A minibinder for the Winogradskyella PsbP protein

The target is a PsbP protein from Winogradskyella, or possibly one domain of it, and the binder is a helical protein of 64 residues.

Target sequence: MKSTLYIVVFCFCFSFAKSQNKNLKTYKFGAYKLNYPKAWKIQKNPFGFQLLPKEKELIKKRAAFVYIINSKIKKFIGKTDIVSYLKQYAETPDHHIKSKSFRITEIKDNAKYQYKITSEIVFVLSDEISTRVEYFNFSGEFVSSIMYQARKDIFEKYKNDAMLIINSIQQR

Starting binder: MKKIKLTKKEIKEIAKEYAERYPTNLNARYSLAYVVFNYPNIADDKTLLEIIKLRDKYYEEKQK

Here is the predicted structure of the unmutated complex.
């Protein structure tokens, strides 16, 4: 009786995992591609693009999103200059931001992303706290920034989807 | 909804301000993206690209 219950539960979990893989779409951008849940949508702009859950109130308030920007930097220099660049980026005031705390972390065993910045931000137009995780790839003369940001109360709700997107980015 | 038509002088002034205010290419782009999200009528895509290209140029000139 217990063995039959475990078999049923195991089969259900396995079926759920397969079903979730079928709910993915592919988005191609330049030499790269990513996968994202069908429950998310893409919005392009001239500097990059973002992905948001398909929920009208979240889209309207931009309350949860993944944003991707690739930008040329003047020169690629050693690790010390990358850390200096990221510190300058994270420390720079923005008139849209009322308060910000951050932590820069080196990611040592990741082929895609060398650094991460985690932040908590209050924007001037809102009293709500946003949580942000940014992943950085430095390659040649370019920096790629992949940001997951959400209002603090929903950050965990969409985190697995966001990390699925971020970890799926690869050359095509 | 009607996009605001910025003059060449206004575009240059915005680009210079962004170059002075934002020392990294990422700061400038994310700050402008936030503005575009909150004020979708501020400019068309061509104008936004021009602002960023001029900002990068002005910032590079300041570093010499």
């Amino acid at each position: 009786m217990k063995s039959t219950l475990y078999i049923v539960v195991f089969c259900f979990c396995f079926s759920f995992a397969k079903s979730q893989n079928k709910n993915l779409k592919t988005y191609k951008f330049g030499a790269y591609k990513l996968n994202y849940p069908k429950a998310w949508k893409i919005q392009k702009n001239p500097f990059g693009f973002q992905l948001l859950p398909k929920e009208k109130e979240l889209i309207k308030k931009r309350a949860a999103f993944v944003y991707i920007i690739n930008s040329k930097i003047k020169k690629f220099i050693g690790k010390t200059d990358i850390v200096s660049y990221l510190k300058q980026y994270a420390e720079t005031p923005d008139h849209h931001i009322k308060s910000k705390s951050f932590r820069i972390t080196e990611i040592k065993d990741n082929a895609k992303y060398q650094y991460k910045i985690t932040s908590e931000i209050v924007f001037v137009l809102s009293d709500e706290i946003s949580t942000r995780v940014e992943y950085f790839n430095f390659s040649g003369e370019f920096v790629s920034s992949i940001m997951y940001q959400a209002r603090k109360d929903i950050f965990e709700k969409y985190k697995n989807d966001a990390m699925l997107i971020i970890n799926s980015i690869q050359q095509r | 909804m009607k996009k605001i038509k910025l003059t060449k002088k206004e575009i240059k002034e915005i680009a210079k301000e962004y170059a002075e205010r934002y020392p990294t290419n990422l700061n400038a782009r994310y700050s402008l993206a936030y503005v575009v999200f909150n004020y979708p009528n501020i400019a068309d895509d061509k104008t936004l690209l021009e602002i960023i290209k001029l900002r990068d140029k002005y910032y590079e000139e300041k570093q010499k």

The site on the target spans strands (including Y67, I69, S71 and S145), a helix carrying Y85, Q88 and Y89, and loops that present P46, F47, R62 and T92 through H96. All structures and changes in binding described here are computed, not measured. Each candidate is made from the best design so far, the incumbent, and compared with it. Substitutions always refer to the binder.

1. E60D shortens a glutamate in the binder's third helix that forms a salt bridge with target K74. The substitution is predicted to be neutral. Aspartate keeps no lasting hold on the target, which suggests that this bridge contributes little.

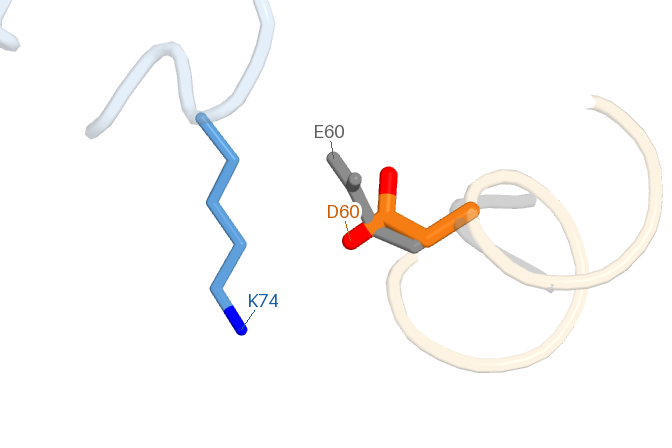
E60D beside target K74, with the old side chain gray, the new one orange and target residues blue, as in all the close-ups. Here and below, any dashes link polar atoms that lie close in one sampled model; the text follows the consensus of the predictions, so the two can differ.

2. F37N/D45S replaces a second-helix phenylalanine lying against target K61 and R62, and a third-helix aspartate against target P46. The prediction is neutral. N37 still meets R62 and S45 still meets P46, so neither the ring nor the charge seems essential.

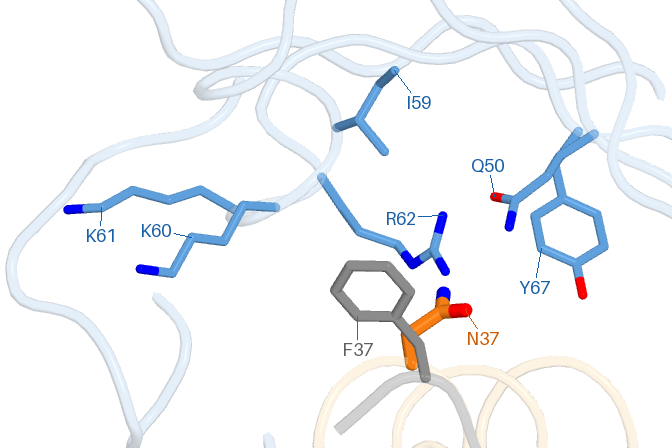
F37N near target Q50, K61, R62 and Y67.

3. R29K changes a second-helix arginine that rests on target F47, I69 and S71. This is predicted to be beneficial, and the candidate becomes the incumbent. Lysine keeps F47 and I69 and adds a hydrogen bond to the backbone of target N70. Its slimmer chain probably fits the hydrophobic surface while bringing its amine within reach of the strand.

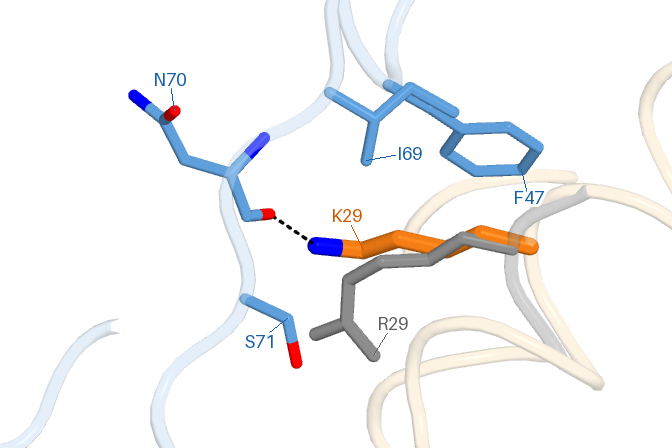
R29K with target F47, I69, N70 and S71.

4. N25P alters the start of the second helix, where asparagine hydrogen-bonds to target S71. It is predicted to be strongly deleterious. Proline only grazes target S71, K72 and Y85, and having no hydrogen-bond donor, it likely cannot replace the amide.

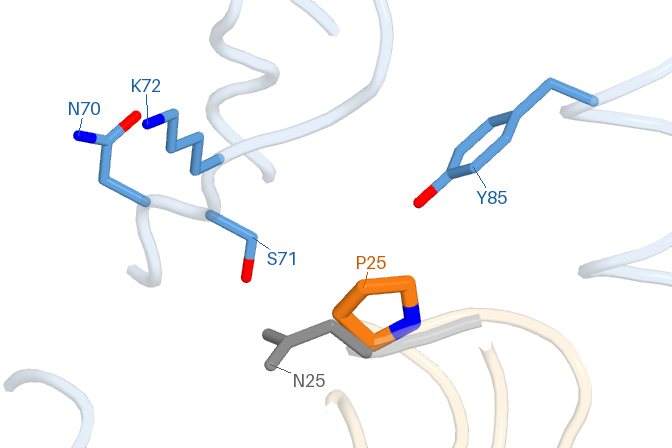
N25P among target N70, S71, K72 and Y85.

5. Y30K/V35Y makes two changes in the second helix. Y30 lies among target Y67, I69, Y89 and M147 and hydrogen-bonds to S145, while V35 touches target H96. The pair is predicted to be neutral. K30 hydrogen-bonds to target Y89 and S145 and forms a salt bridge with E134, and Y35 stays on H96. The polar contacts may compensate for the lost ring.

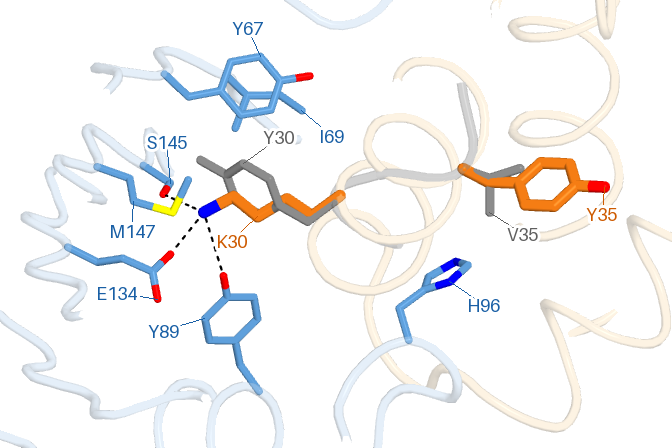
Y30K/V35Y with target Y89, H96, E134 and S145.

6. L26V/F37L shrinks a second-helix leucine nestled among target I69, S71, Y89, V143 and S145, and replaces the ring beside target K61 and R62. The predicted effect is severely deleterious. The binder can no longer be placed reliably. Since position 37 has already tolerated losing its ring, suspicion falls on valine being too short for the pocket, though it is not tested alone.

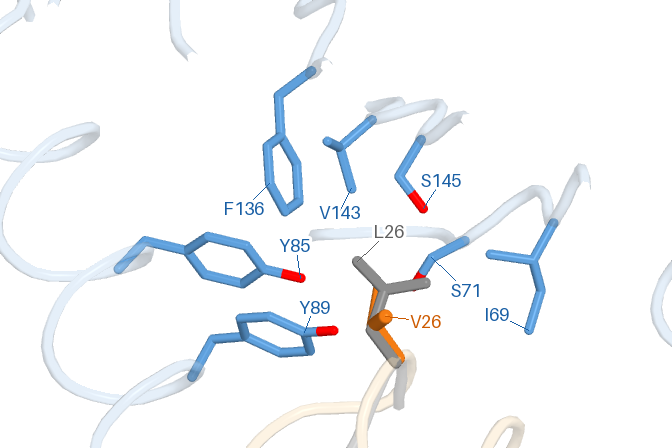
L26V amid target I69, S71, Y89, V143 and S145.

7. N25R puts arginine in place of the asparagine bonded to target S71. This is predicted to be highly deleterious. No dependable binding arrangement emerges, perhaps because a long, positive side chain fits poorly so near target K72.

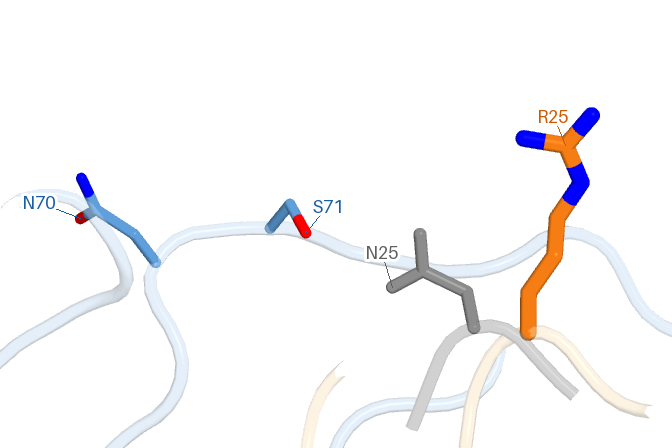
N25R next to target N70 and S71.

8. Y30F removes the hydroxyl through which the binder's tyrosine bonds to target S145. The change is predicted to be neutral. Phenylalanine retains the contacts with target Y67, I69, Y89, S145 and M147, so the hydrogen bond looks dispensable when a ring fills the space.

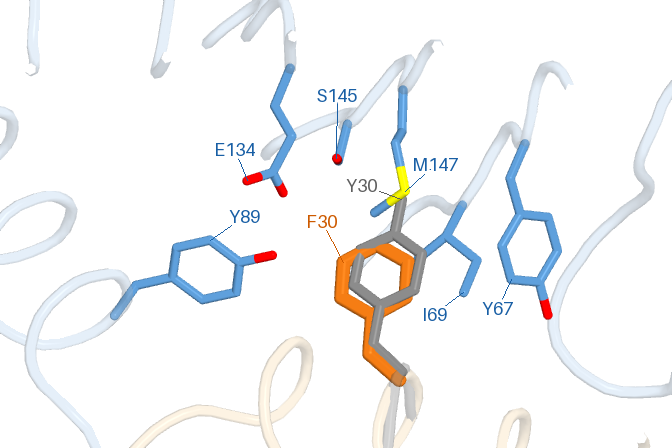
Y30F with target Y67, I69, Y89, S145 and M147.

9. P23K/K29Y/Y30F changes the loop proline against target Q88 and T92, the lysine bonded to target N70, and the tyrosine bonded to target S145. Together they are predicted to be strongly deleterious. The binder's position becomes uncertain. Y30F is tolerated alone, so the likelier causes are a loosened loop, a bulky ring at 29, or both.

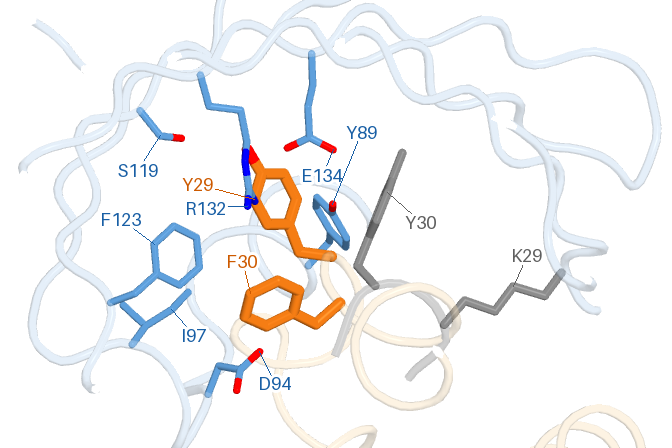
Y30F and K29Y laid onto the earlier design's pose, with target Y89, D94, F123 and E134.

10. Y34H/F37Q/N38D alters the far end of the second helix. Y34 contacts target H96, F123 and L125, F37 contacts K61 and R62, and N38 contacts L125. The combination is predicted to be neutral. H34 only brushes target R62 and D38 has no regular partner, but Q37 hydrogen-bonds to target Q50 and R62, possibly offsetting those losses.

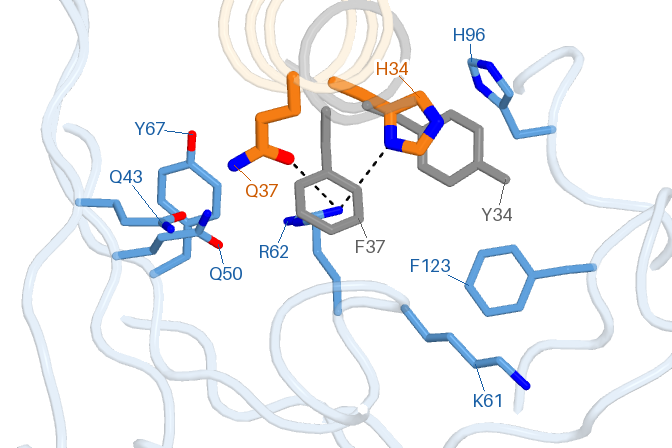
F37Q and Y34H near target Q50, R62, H96 and F123.

11. Y22N/L26N/K29V replaces a loop tyrosine hydrogen-bonded to target D94 and H95, the leucine between target I69 and Y89, and the lysine reaching target N70. The outcome is predicted to be severely deleterious. No trustworthy complex is obtained. A polar amide in the leucine's largely hydrophobic pocket is a plausible cause, but any of the three could contribute.

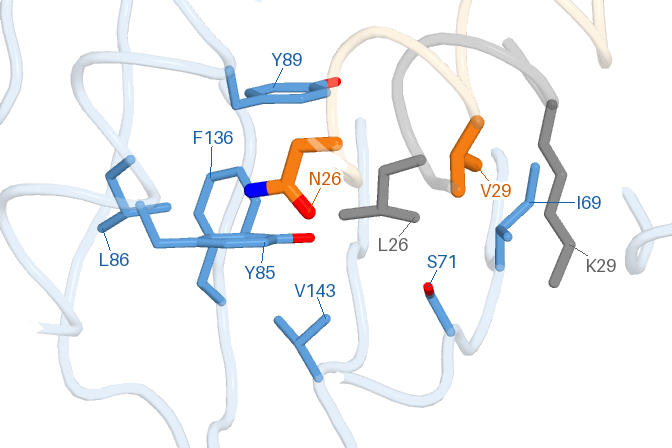
L26N and K29V laid onto the earlier design's pose, with target I69, S71, Y89 and V143.

12. N25Q/N27Q lengthens two amides early in the second helix. N25 bonds to target S71, while N27 touches target T92 and bonds to the backbone of Y89. The pair is predicted to be beneficial and joins R29K in the incumbent. Q25 keeps S71 and also bonds to the backbone of target K72, while Q27 stays against Y89 and bonds to the backbone of T92. Binder Y22 gains contact with target H95 too. The extra reach probably helps, although the credit cannot be divided.

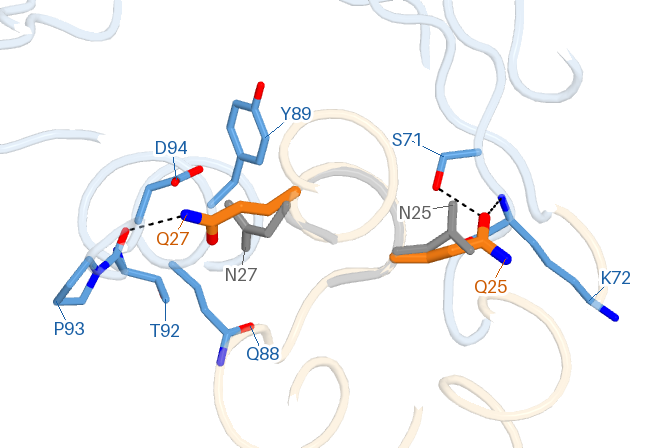
N25Q/N27Q with target S71, K72, Y89 and T92.

13. R21Q changes a first-helix arginine that leans on target H95. It is predicted to be strongly deleterious. Glutamine scarcely reaches H95, and neighboring binder Y22 loses its hydrogen bonds and packing with that histidine. The long arginine may help hold this whole group together.

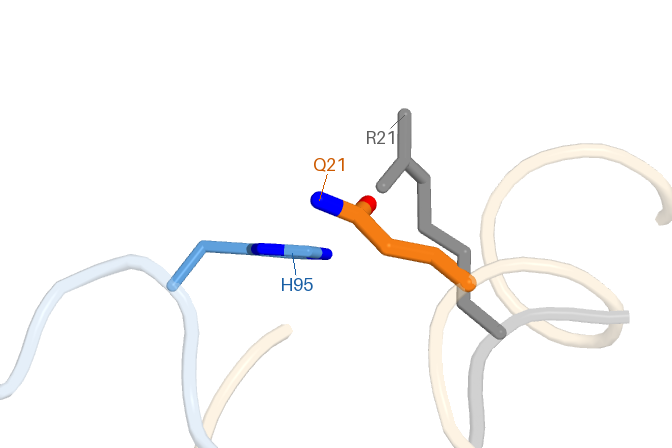
R21Q beside target H95, with the old binder laid onto the new pose.

14. A33L/F37E/Y39D changes a second-helix alanine touching target Y67, the phenylalanine beside target K61 and R62, and a loop tyrosine with no persistent target contact. The trio is predicted to be beneficial, and all three enter the incumbent. L33 reaches target N45, F47, Y67 and I69. E37 hydrogen-bonds to target Q50 and Y67 and forms a salt bridge with R62, while D39 remains unengaged. A filled hydrophobic gap and a matched charge are both plausible reasons, though neither is isolated.

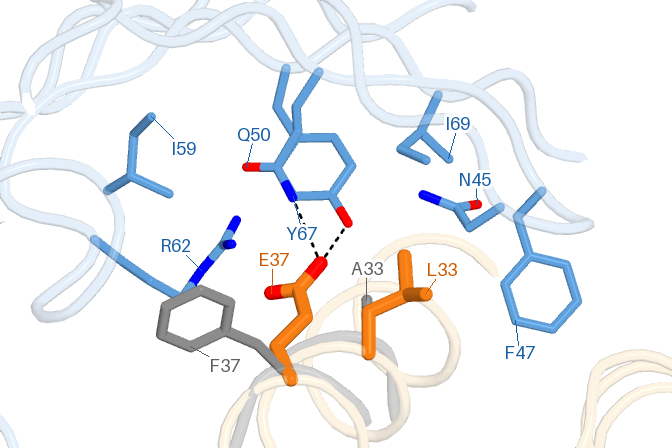
A33L and F37E with target F47, Q50, R62, Y67 and I69.

15. Q25Y/L33Y places rings where glutamine bonds to target S71 and K72 and where leucine sits among target N45, F47, Y67 and I69. The prediction is strongly deleterious. Y25 touches K72 but loses the hydrogen bonds. Y33 gives up I69 and bonds to target Q50, which binder E37 no longer does. Either ring may be too bulky for the polar network around it.

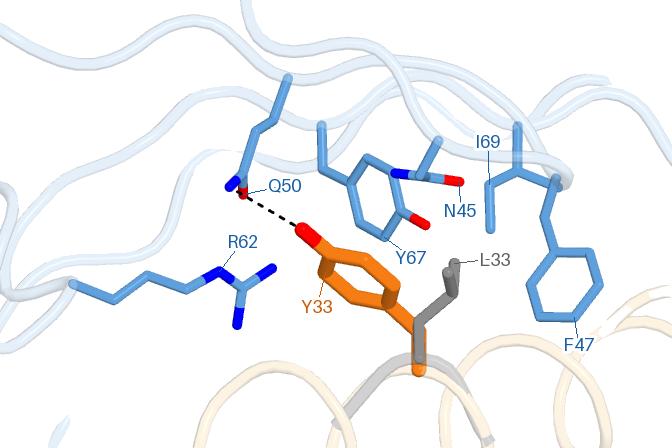
L33Y among target F47, Q50, R62, Y67 and I69.

16. S31D/L32F/L49K replaces a second-helix serine bonded to target H96, the adjacent leucine on target F47, and a third-helix leucine on target P46 and F47. This candidate is predicted to be highly deleterious. D31 bonds to target H95 and H96 but sits close to the negative D94. F32 loses its hold on the target, and K49 keeps only F47. Charge repulsion and poorer hydrophobic packing may both matter.

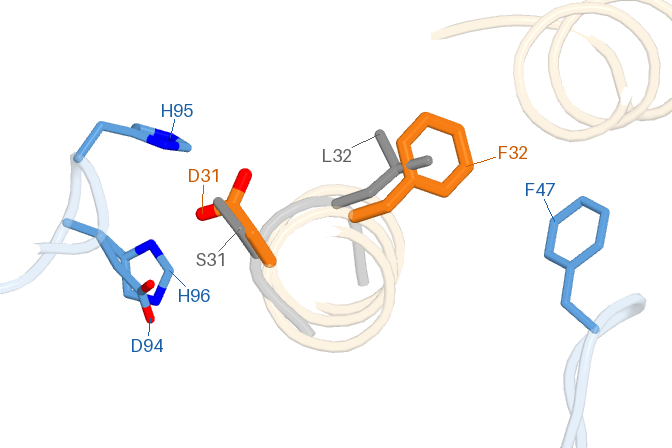
S31D and L32F with target F47, D94, H95 and H96.

17. Q25F/L26V/E37Q removes the amide bonded to target S71 and K72, shortens the leucine between target I69 and Y89, and neutralizes the partner of target R62. The set is predicted to be severely deleterious. The model finds no convincing placement. Glutamine at 37 was tolerated in candidate 10, so positions 25 and 26 are the stronger suspects.

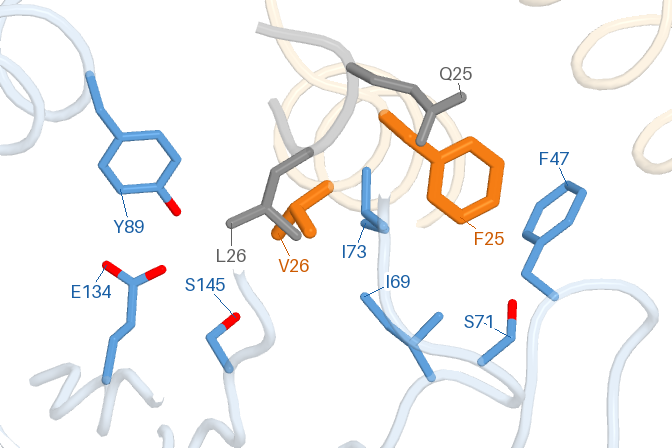
L26V and Q25F near target I69, S71, Y89 and S145.

18. P23L exchanges only the loop proline resting on target Q88 and T92. The predicted result is strongly deleterious. The binder's placement is again unreliable, leaving no contacts to interpret. Proline's rigidity may shape the turn that presents the neighboring interface residues, which would also fit candidate 9.

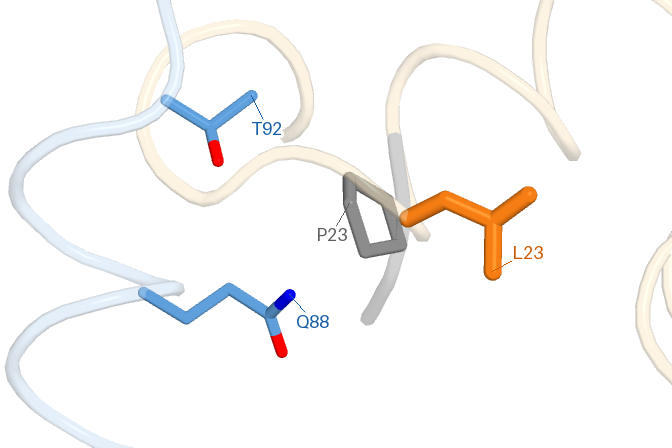
P23L laid onto the earlier design's pose, beside target Q88 and T92.

19. I52A trims a third-helix isoleucine lying against target F47. This is predicted to be deleterious. Alanine still touches F47, presumably covering less of it. Binder R21 and Y22 also lose contacts with target H95, a distant change that the local contacts do not explain.

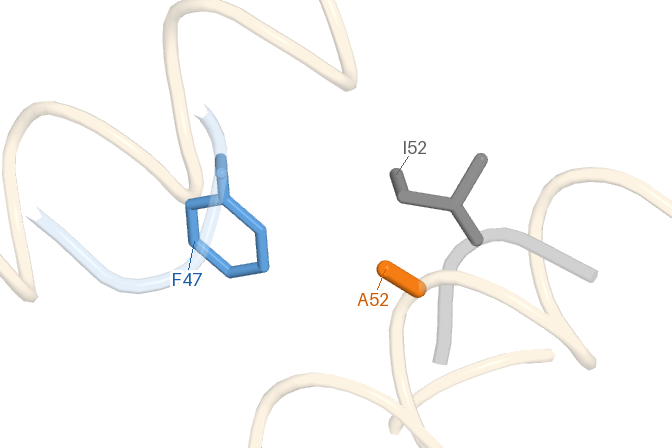
I52A next to target F47.

The best design overall is candidate 14, which carries N25Q/N27Q/R29K/A33L/F37E/Y39D. It is predicted to bind far better than the starting design, and its interface is modelled with confidence.

Final binder: MKKIKLTKKEIKEIAKEYAERYPTQLQAKYSLLYVVENDPNIADDKTLLEIIKLRDKYYEEKQK

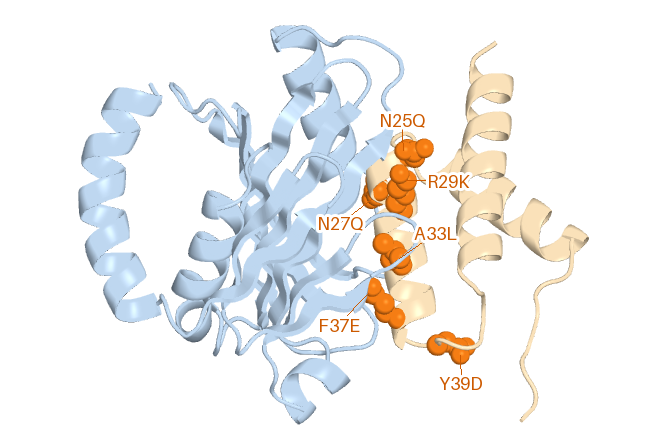
The final complex, with the target pale blue, the binder pale orange and side chains that differ from the start as orange spheres.

The predictions favor a binder that lays its second helix across the target's strands, with hydrophobic contacts bordered by polar ones. Leucine at binder position 26 sits between target I69 and Y89, leucine at 33 covers target F47 and Y67, and L32, L48, L49 and I52 gather around F47. Lysine is preferred to arginine at 29, glutamines at 25 and 27 reach the target's backbone, and glutamate at 37 complements target R62, although the evidence for 25, 27, 33 and 37 rests largely on combined substitutions. Binder R21 and Y22 engage target H95, and the loop appears to need proline at 23. Position 30 accepts either aromatic residue tried, or lysine alongside V35Y, while 34, 45 and 60 seem forgiving.

The clearest things to avoid, by these predictions, are proline or arginine at 25, glutamine at 21, leucine at 23 and alanine at 52. With less certainty, because they appear only in combinations, the predictions also disfavor shorter or polar residues at 26, aromatic rings at 25, 29, 32 and 33, and a negative charge at 31 beside target D94.